# A minibinder interface with a YaiI/YqxD family protein

The target is the YaiI/YqxD family protein from Eremococcus coleocola.

Target sequence: MIKRILVDGDACPVLVQIIKLTDEFKLPCIVFASFDHYSSRPLPKHVRYQYLSPGPDVVDFAIFKASSAEDLVVTQDYGLASLLLAICYVMHQTGQLYSPENIEILLNQRHHHQVLRRLPKGKRIYTKVNYNLDQFEMKLRQFLRQEQIKVE

Starting binder sequence: QRSLSRESLRALRKFVRAMLIENDYERISRDSSREEIERYFEETTGKPFSLLSEVQQEALVIFIRMLARQ

Backbone model:
Amino acid sequence: MIKRILVDGDACPVLVQIIKLTDEFKLPCIVFASFDHYSSRPLPKHVRYQYLSPGPDVVDFAIFKASSAEDLVVTQDYGLASLLLAICYVMHQTGQLYSPENIEILLNQRHHHQVLRRLPKGKRIYTKVNYNLDQFEMKLRQFLRQEQIKVE
Amino acid sequence: QRSLSRESLRALRKFVRAMLIENDYERISRDSSREEIERYFEETTGKPFSLLSEVQQEALVIFIRMLARQ
């Protein structure tokens, strides 16, 4: 059973959904973000921001340091995910769970997506992954329910 | 022993750079021994060096030596 969720908070489009579900499942939620994204708005009691100095990949390093086997990390960074898989669960912002088996496939899909975007303006194919907030919420809820069942 | 993919190597290099920056490039140099690099990793990350695969370990040592400042 996982015991908390760690969030790569720089440019996370599904943060609202994560906060909602962590409240629903009574899990601590730690959001790692650079100080450039500081927010003074109130947070639910189960949510904490870990603010870090600005800089390339500072958030990634902080998440790696903080992670343990009982965590789920939410990030879109396939490189960070590949390092974290030795430690904990990792989920993409689409709700896709990373695994050692699929990480290379996902990296290849990202590479193909980058190639397609180089096509001439009139020939571009819309192949981006659709960030559907409801789909992410459904997939994260499904994951958390599966984790609860394992305890039983 | 497998080699790392280009993307995996890029990720590890970025990770090493972030690790060095977080420590202000202190306590490690281009001339550090393998054992000193292992200890540096464990002290800075809180994770055992053996968490990394053998290929990742070799790549990390190379990246430390490329990116460290003396």

Every structure and every change in binding described here is a prediction, and none has been measured.

## The binder's first helix

The first mutant carries Ser8Asn, at a serine in helix 1 that only grazes the target's Glu104. The result is a predicted loss against the starting design. Asn8 brushes the target's Ser82 and Leu107 instead, and contacts this faint do not explain the loss.

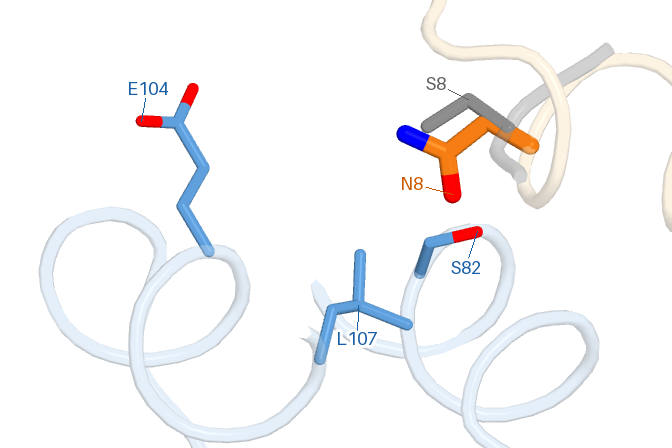
Ser8Asn, with the old side chain in gray, the new one in orange, and the target's Ser82, Glu104 and Leu107 in blue. Only one of the repeated predictions is pictured each time, with dashes for its possible hydrogen bonds; a bond that most other predictions lack is treated as absent in the text.

Phe15Asp replaces a ring that lies against the target's Phe61, Phe64 and Leu83. A large predicted loss follows. The binder can no longer be placed on the target with confidence, probably because burying a carboxylate among nonpolar side chains strips away its water and offers nothing in return.

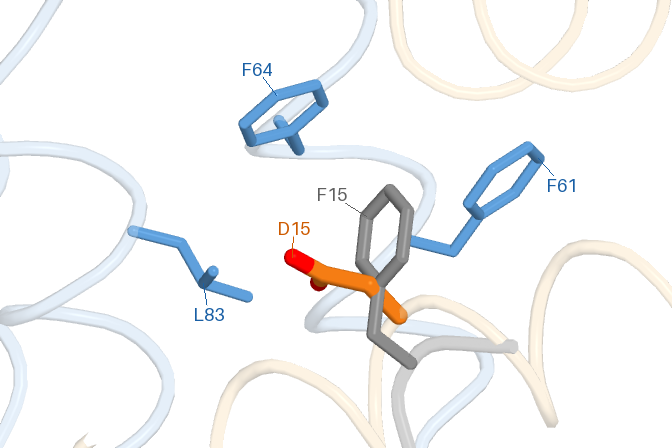
Phe15Asp, laid onto the earlier design's pose, with the target's Phe61, Phe64 and Leu83.

Further along the helix, Glu22Lys reverses the charge of a residue resting on the target's Phe61. This mutant shows a predicted loss. Lys22 still meets Phe61, and the binder's Thr44 now packs there too. Since the packing survives, charge is the likelier cause, perhaps through repulsion from the target's nearby Lys65.

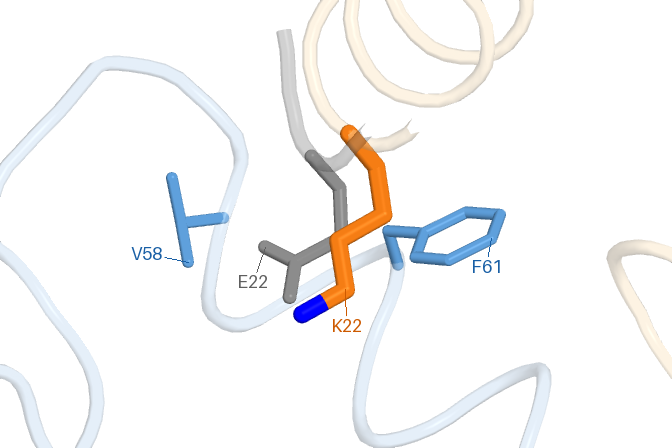
Glu22Lys beside the target's Val58 and Phe61.

Ser5Arg puts a long, positive side chain near the start of the helix, where serine lightly touches the target's Glu104. The edit brings a predicted loss. Although arginine can pair with glutamate, Arg5 finds no lasting partner, while the binder's Thr44 settles against the target's Phe61. These contacts leave the cause unclear.

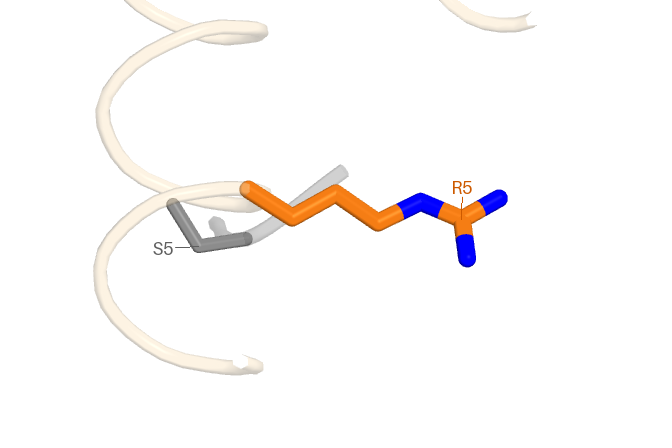
Ser5Arg, with the old binder laid onto the new pose and no target residue near enough to draw.

## The second helix and the loop after it

Lys47Arg alters a loop lysine that hydrogen bonds to the target's backbone at Phe64, Lys65 and Ser67 and lies against its Phe64 and Ile87. The predicted loss is large. No reliable bound arrangement emerges, even though the charge is unchanged. Lysine's compact ammonium group probably fits a cluster of backbone oxygens that arginine's broad, flat tip cannot match.

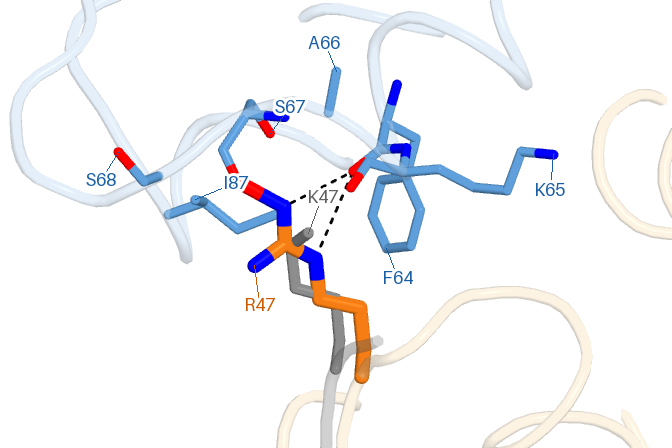
Lys47Arg with the target's Phe64, Lys65, Ala66, Ser67, Ser68 and Ile87.

In helix 2, Thr45Asp changes a residue that sits against the target's Phe61 and Phe64. It too gives a large predicted loss, and the binder's placement becomes uncertain. The likely problem is that aspartate gives up threonine's methyl group and brings a negative charge to the aromatic rings.

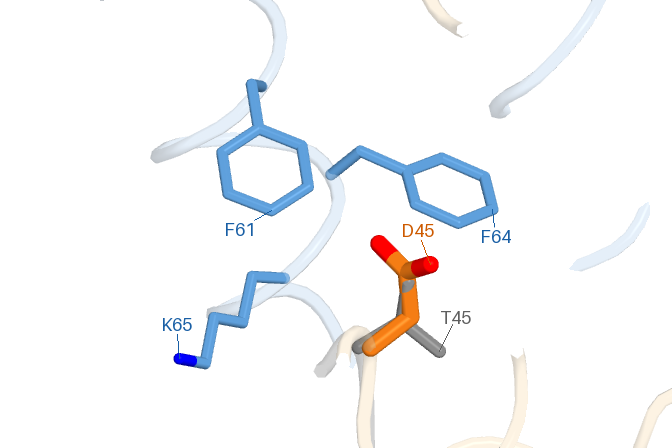
Thr45Asp with the target's Phe61, Phe64 and Lys65.

Next door, Thr44Arg replaces a threonine in marginal contact with the target's Phe61 and Lys65. Predicted binding is about the same. Arg44 makes no stable contact, and the binder adopts a different pose, so this says little about how arginine would fit the original one. The starting design remains the best design so far.

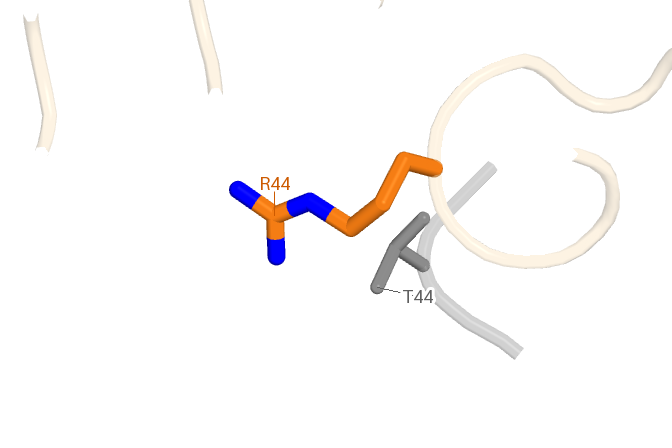
Thr44Arg, with the old binder laid onto the new pose and no target residue within drawing range.

## Around the target's Phe61 and Phe64

Phe15Met exchanges the binder's ring, which meets the target's Phe61, Phe64 and Leu83, for a flexible nonpolar chain. The outcome is a predicted gain. Met15 keeps the same partners. Elsewhere, the binder's Ala11 and Leu12 reach the target's Leu83 and its Glu22 forms a salt bridge with the target's Lys65, while its Ala18 leaves the target's Asp57. Methionine may let the helix settle better while preserving the nonpolar character that aspartate lacks. This mutant becomes the best design so far, and Met15 is carried forward.

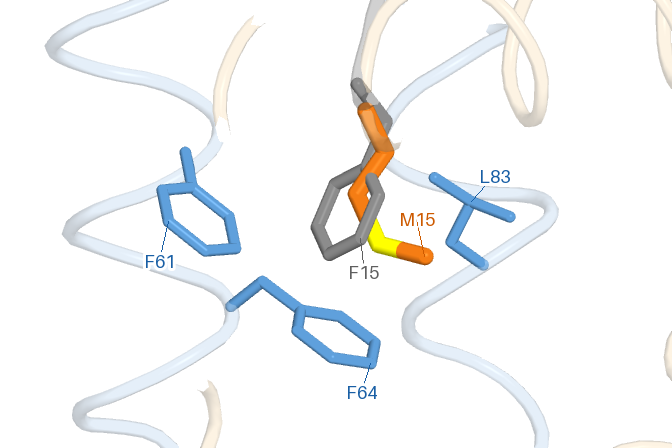
Phe15Met among the target's Phe61, Phe64 and Leu83.

Ala18Leu enlarges a helix 1 residue that now rests on the target's Phe61. A large loss is predicted. Leu18 reaches the target's Asp57 and Val58 as well as Phe61, and the binder's Lys14 gains a salt bridge with Asp57, but its Thr44 comes off Phe61. The leucine may act as a wedge, adding contacts of its own while disturbing the fit nearby.

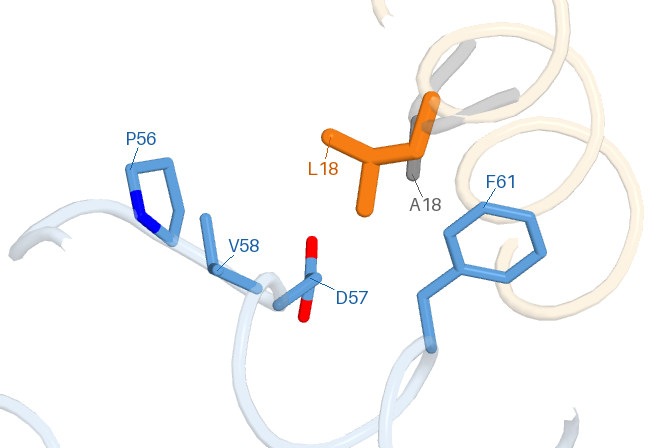
Ala18Leu with the target's Pro56, Asp57, Val58 and Phe61.

Thr45Leu places a larger nonpolar side chain where threonine meets the target's Phe61 and Phe64. This is also a large predicted loss. Leu45 keeps both rings and, along with the binder's Lys47, packs against the target's Lys65, while the binder's Glu7 pairs with the target's Arg110. However, the binder's Phe41, Thr44 and Leu51 lose the target's Phe64, Phe61 and Ala86, respectively. Taken with the aspartate mutant, this suggests that position 45 needs to be both compact and uncharged.

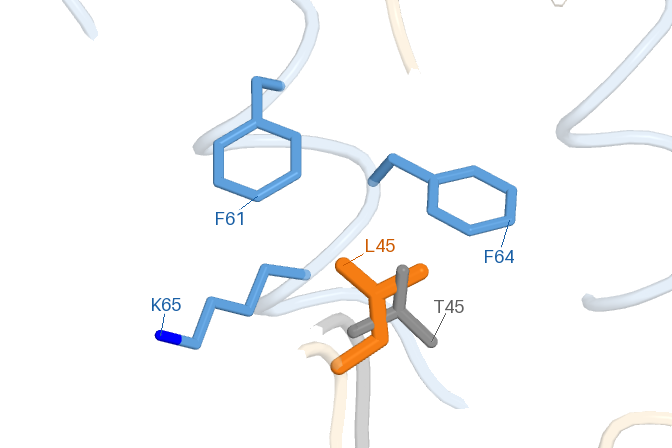
Thr45Leu with the target's Phe61, Phe64 and Lys65.

## The ends of helix 1 and the loop

Ser5Ala removes a hydroxyl that, in the best design so far, hydrogen bonds to the target's Glu104. The edit yields a predicted gain. Ala5 has no lasting target contact, but the backbone of the binder's Gln1 now bonds to Glu104, and its Leu4 lies against the target's Pro100 and Ile103. The binder's Leu12 and Met15 both leave the target's Leu83. A small, helix-favoring alanine may let this end of the binder seat itself in a way that neither serine nor bulky arginine does. The best design so far now carries Ala5 and Met15.

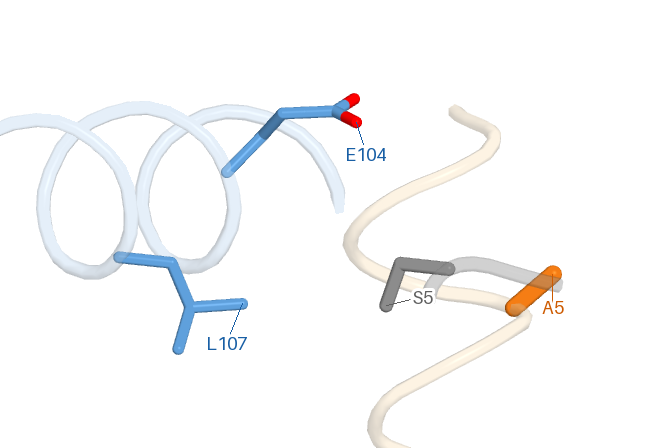
Ser5Ala near the target's Glu104 and Leu107.

At the other end of the helix, Asn23Gly removes a side chain with no consistent hold on the target. The prediction is a loss. Gly23 makes no steady contact either, and the binder's Leu51 slips off the target's Phe64. Glycine's flexibility may weaken the helix, which is one way a residue outside the interface can matter.

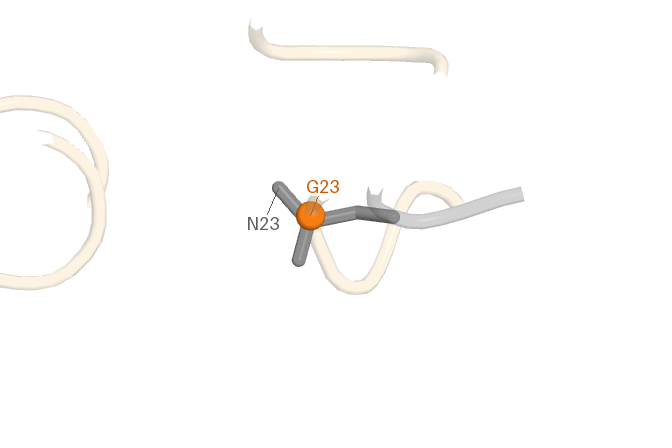
Asn23Gly, with no target residue close enough to show.

Leu51Val shortens a loop residue that touches the target's Phe64, Ala86 and Ile87. Predicted binding is essentially unchanged, and the edit is not kept. Val51 retains only Ile87. The binder's Leu12 regains the target's Leu83, while its Gln1 loses the bond to the target's Glu104. These changes may offset each other, or leucine's full reach may be dispensable.

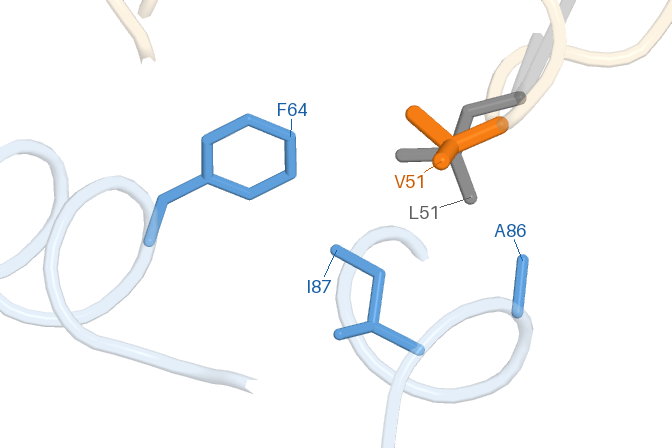
Leu51Val with the target's Phe64, Ala86 and Ile87.

## The target's surface from Asp57 to Leu83

Met19Phe introduces a ring in helix 1 where methionine leans on the target's Phe61. It produces a large predicted loss. Phe19 still touches Phe61, and the binder's Met15 regains the target's Leu83, but the binder's Thr45 and Leu51 part from the target's Phe61 and Phe64, respectively. As at position 15, a flexible chain seems to share this surface with its neighbors better than a rigid ring does.

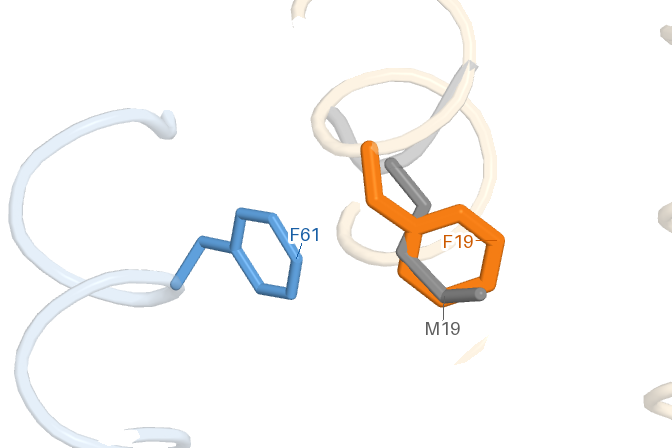
Met19Phe beside the target's Phe61.

In helix 3, Gln56Val replaces a glutamine that just reaches the target's Leu83. The mutant shows a large predicted loss. Val56 touches Leu83 just as faintly, but other contacts shift. The binder's Ser8 bonds to the target's Ser82, and its Leu12 and Met15 take the place of its Ala11 on Leu83. Its Leu4 and Leu51 lose the target's Pro100 and Phe64, respectively. Valine branches close to the backbone and suits helices poorly, so the effect may run through the binder's own structure.

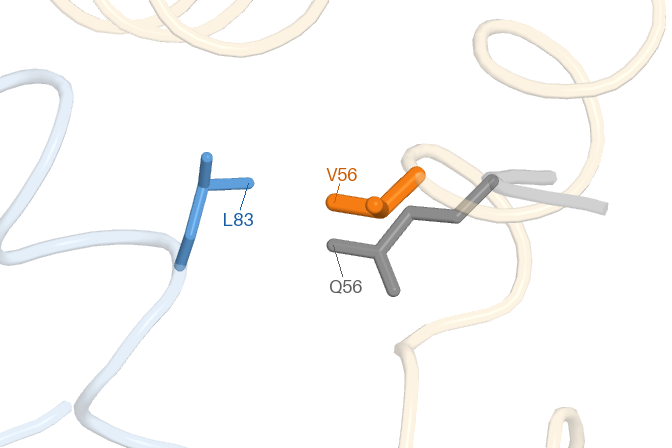
Gln56Val near the target's Leu83.

Gln56Phe puts an aromatic ring in place of the same glutamine at the fringe of the target's Leu83. A loss is predicted, though a smaller one than with valine. Phe56 has no stable target contact. Again the binder's Ser8 bonds to the target's Ser82, while its Leu4 and Leu51 leave the target's Pro100 and Phe64. The shared pattern suggests that glutamine supports a binder geometry that both nonpolar replacements disturb.

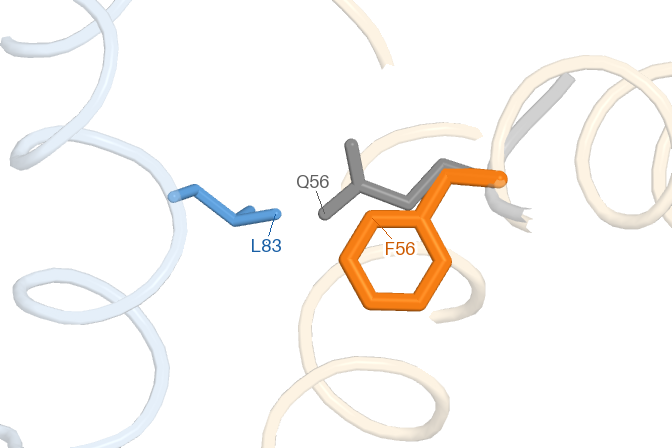
Gln56Phe near the target's Leu83.

Back in helix 1, Lys14Phe changes a lysine lying against the target's Asp57. This gives a predicted loss. Phe14 keeps that contact, and nothing shifts elsewhere. A positive side chain is probably a better neighbor for the carboxylate than a nonpolar ring, even without a salt bridge.

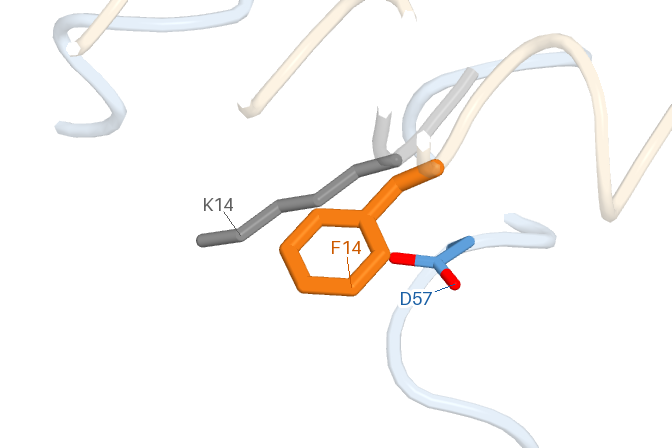
Lys14Phe beside the target's Asp57.

Phe41Trp enlarges a helix 2 ring that meets the target's Phe64. The prediction is roughly neutral, so Phe41 stays. Trp41 holds the same contact and the binder's Met15 reaches the target's Asp60, while the binder's Gln1 and Leu51 lose the target's Glu104 and Phe64, respectively. There appears to be room for a larger ring, but no net benefit from it.

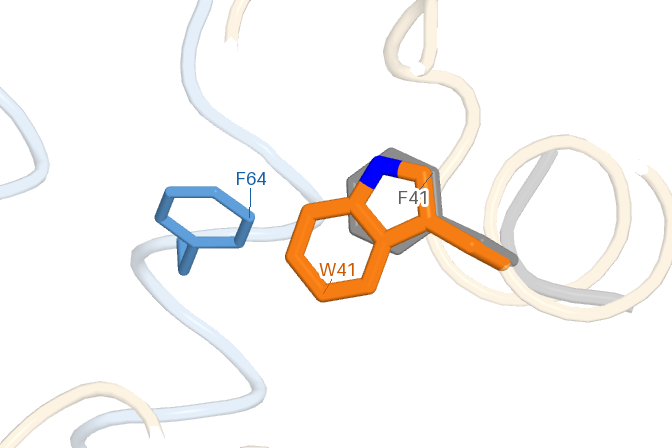
Phe41Trp beside the target's Phe64.

Ala11His puts a polar ring in helix 1 where a methyl group sits against the target's Gly79 and Leu83. The result is a large predicted loss. His11 keeps those partners and adds the target's Asp60 and Leu80. Because glycine has no side chain, a helix can approach closely here, and histidine probably crowds the site or buries polar atoms without partners.

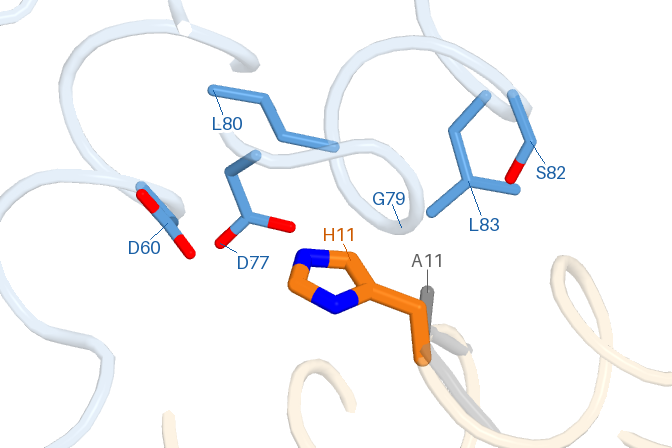
Ala11His with the target's Asp60, Asp77, Gly79, Leu80, Ser82 and Leu83.

## The interface as a whole

The best design overall combines Ser5Ala and Phe15Met. It shows a large predicted gain over the start, and its interface is modelled with confidence.

Final binder sequence: QRSLARESLRALRKMVRAMLIENDYERISRDSSREEIERYFEETTGKPFSLLSEVQQEALVIFIRMLARQ

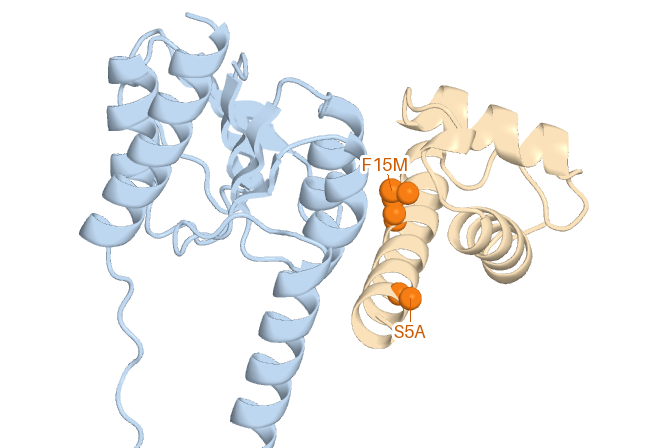
The final complex, with the target in pale blue, the binder in pale orange, and the side chains changed by Ser5Ala and Phe15Met as orange spheres.

The predictions favor a binder that covers the target's Phe61 and Phe64 with closely fitting, uncharged side chains. On the binder, this means flexible methionines at positions 15 and 19, a compact threonine at 45 and an aromatic ring at 41. Small alanines are preferred at 11, facing the target's Gly79 and Leu83, and at 18, facing its Phe61.

Around that patch, they favor the binder's Lys47 against the target's backbone at Phe64, Lys65 and Ser67, along with complementary charges: the binder's Glu22 by the target's Lys65, and its Lys14 by the target's Asp57. Alanine is preferred at binder position 5, with the neighboring Leu4 on the target's Pro100 and Ile103. Binder positions 41, 44 and 51 each tolerate the replacement tried.

The predictions argue against aspartate on the aromatic patch, arginine in place of Lys47, and extra bulk at binder positions 11, 18, 19 and 45. They also favor keeping the binder's Ser8, Asn23 and Gln56, despite their scant contact with the target. On this surface, a side chain that touches more target residues often lowers predicted binding, so each one is best judged by how the whole interface fits around it.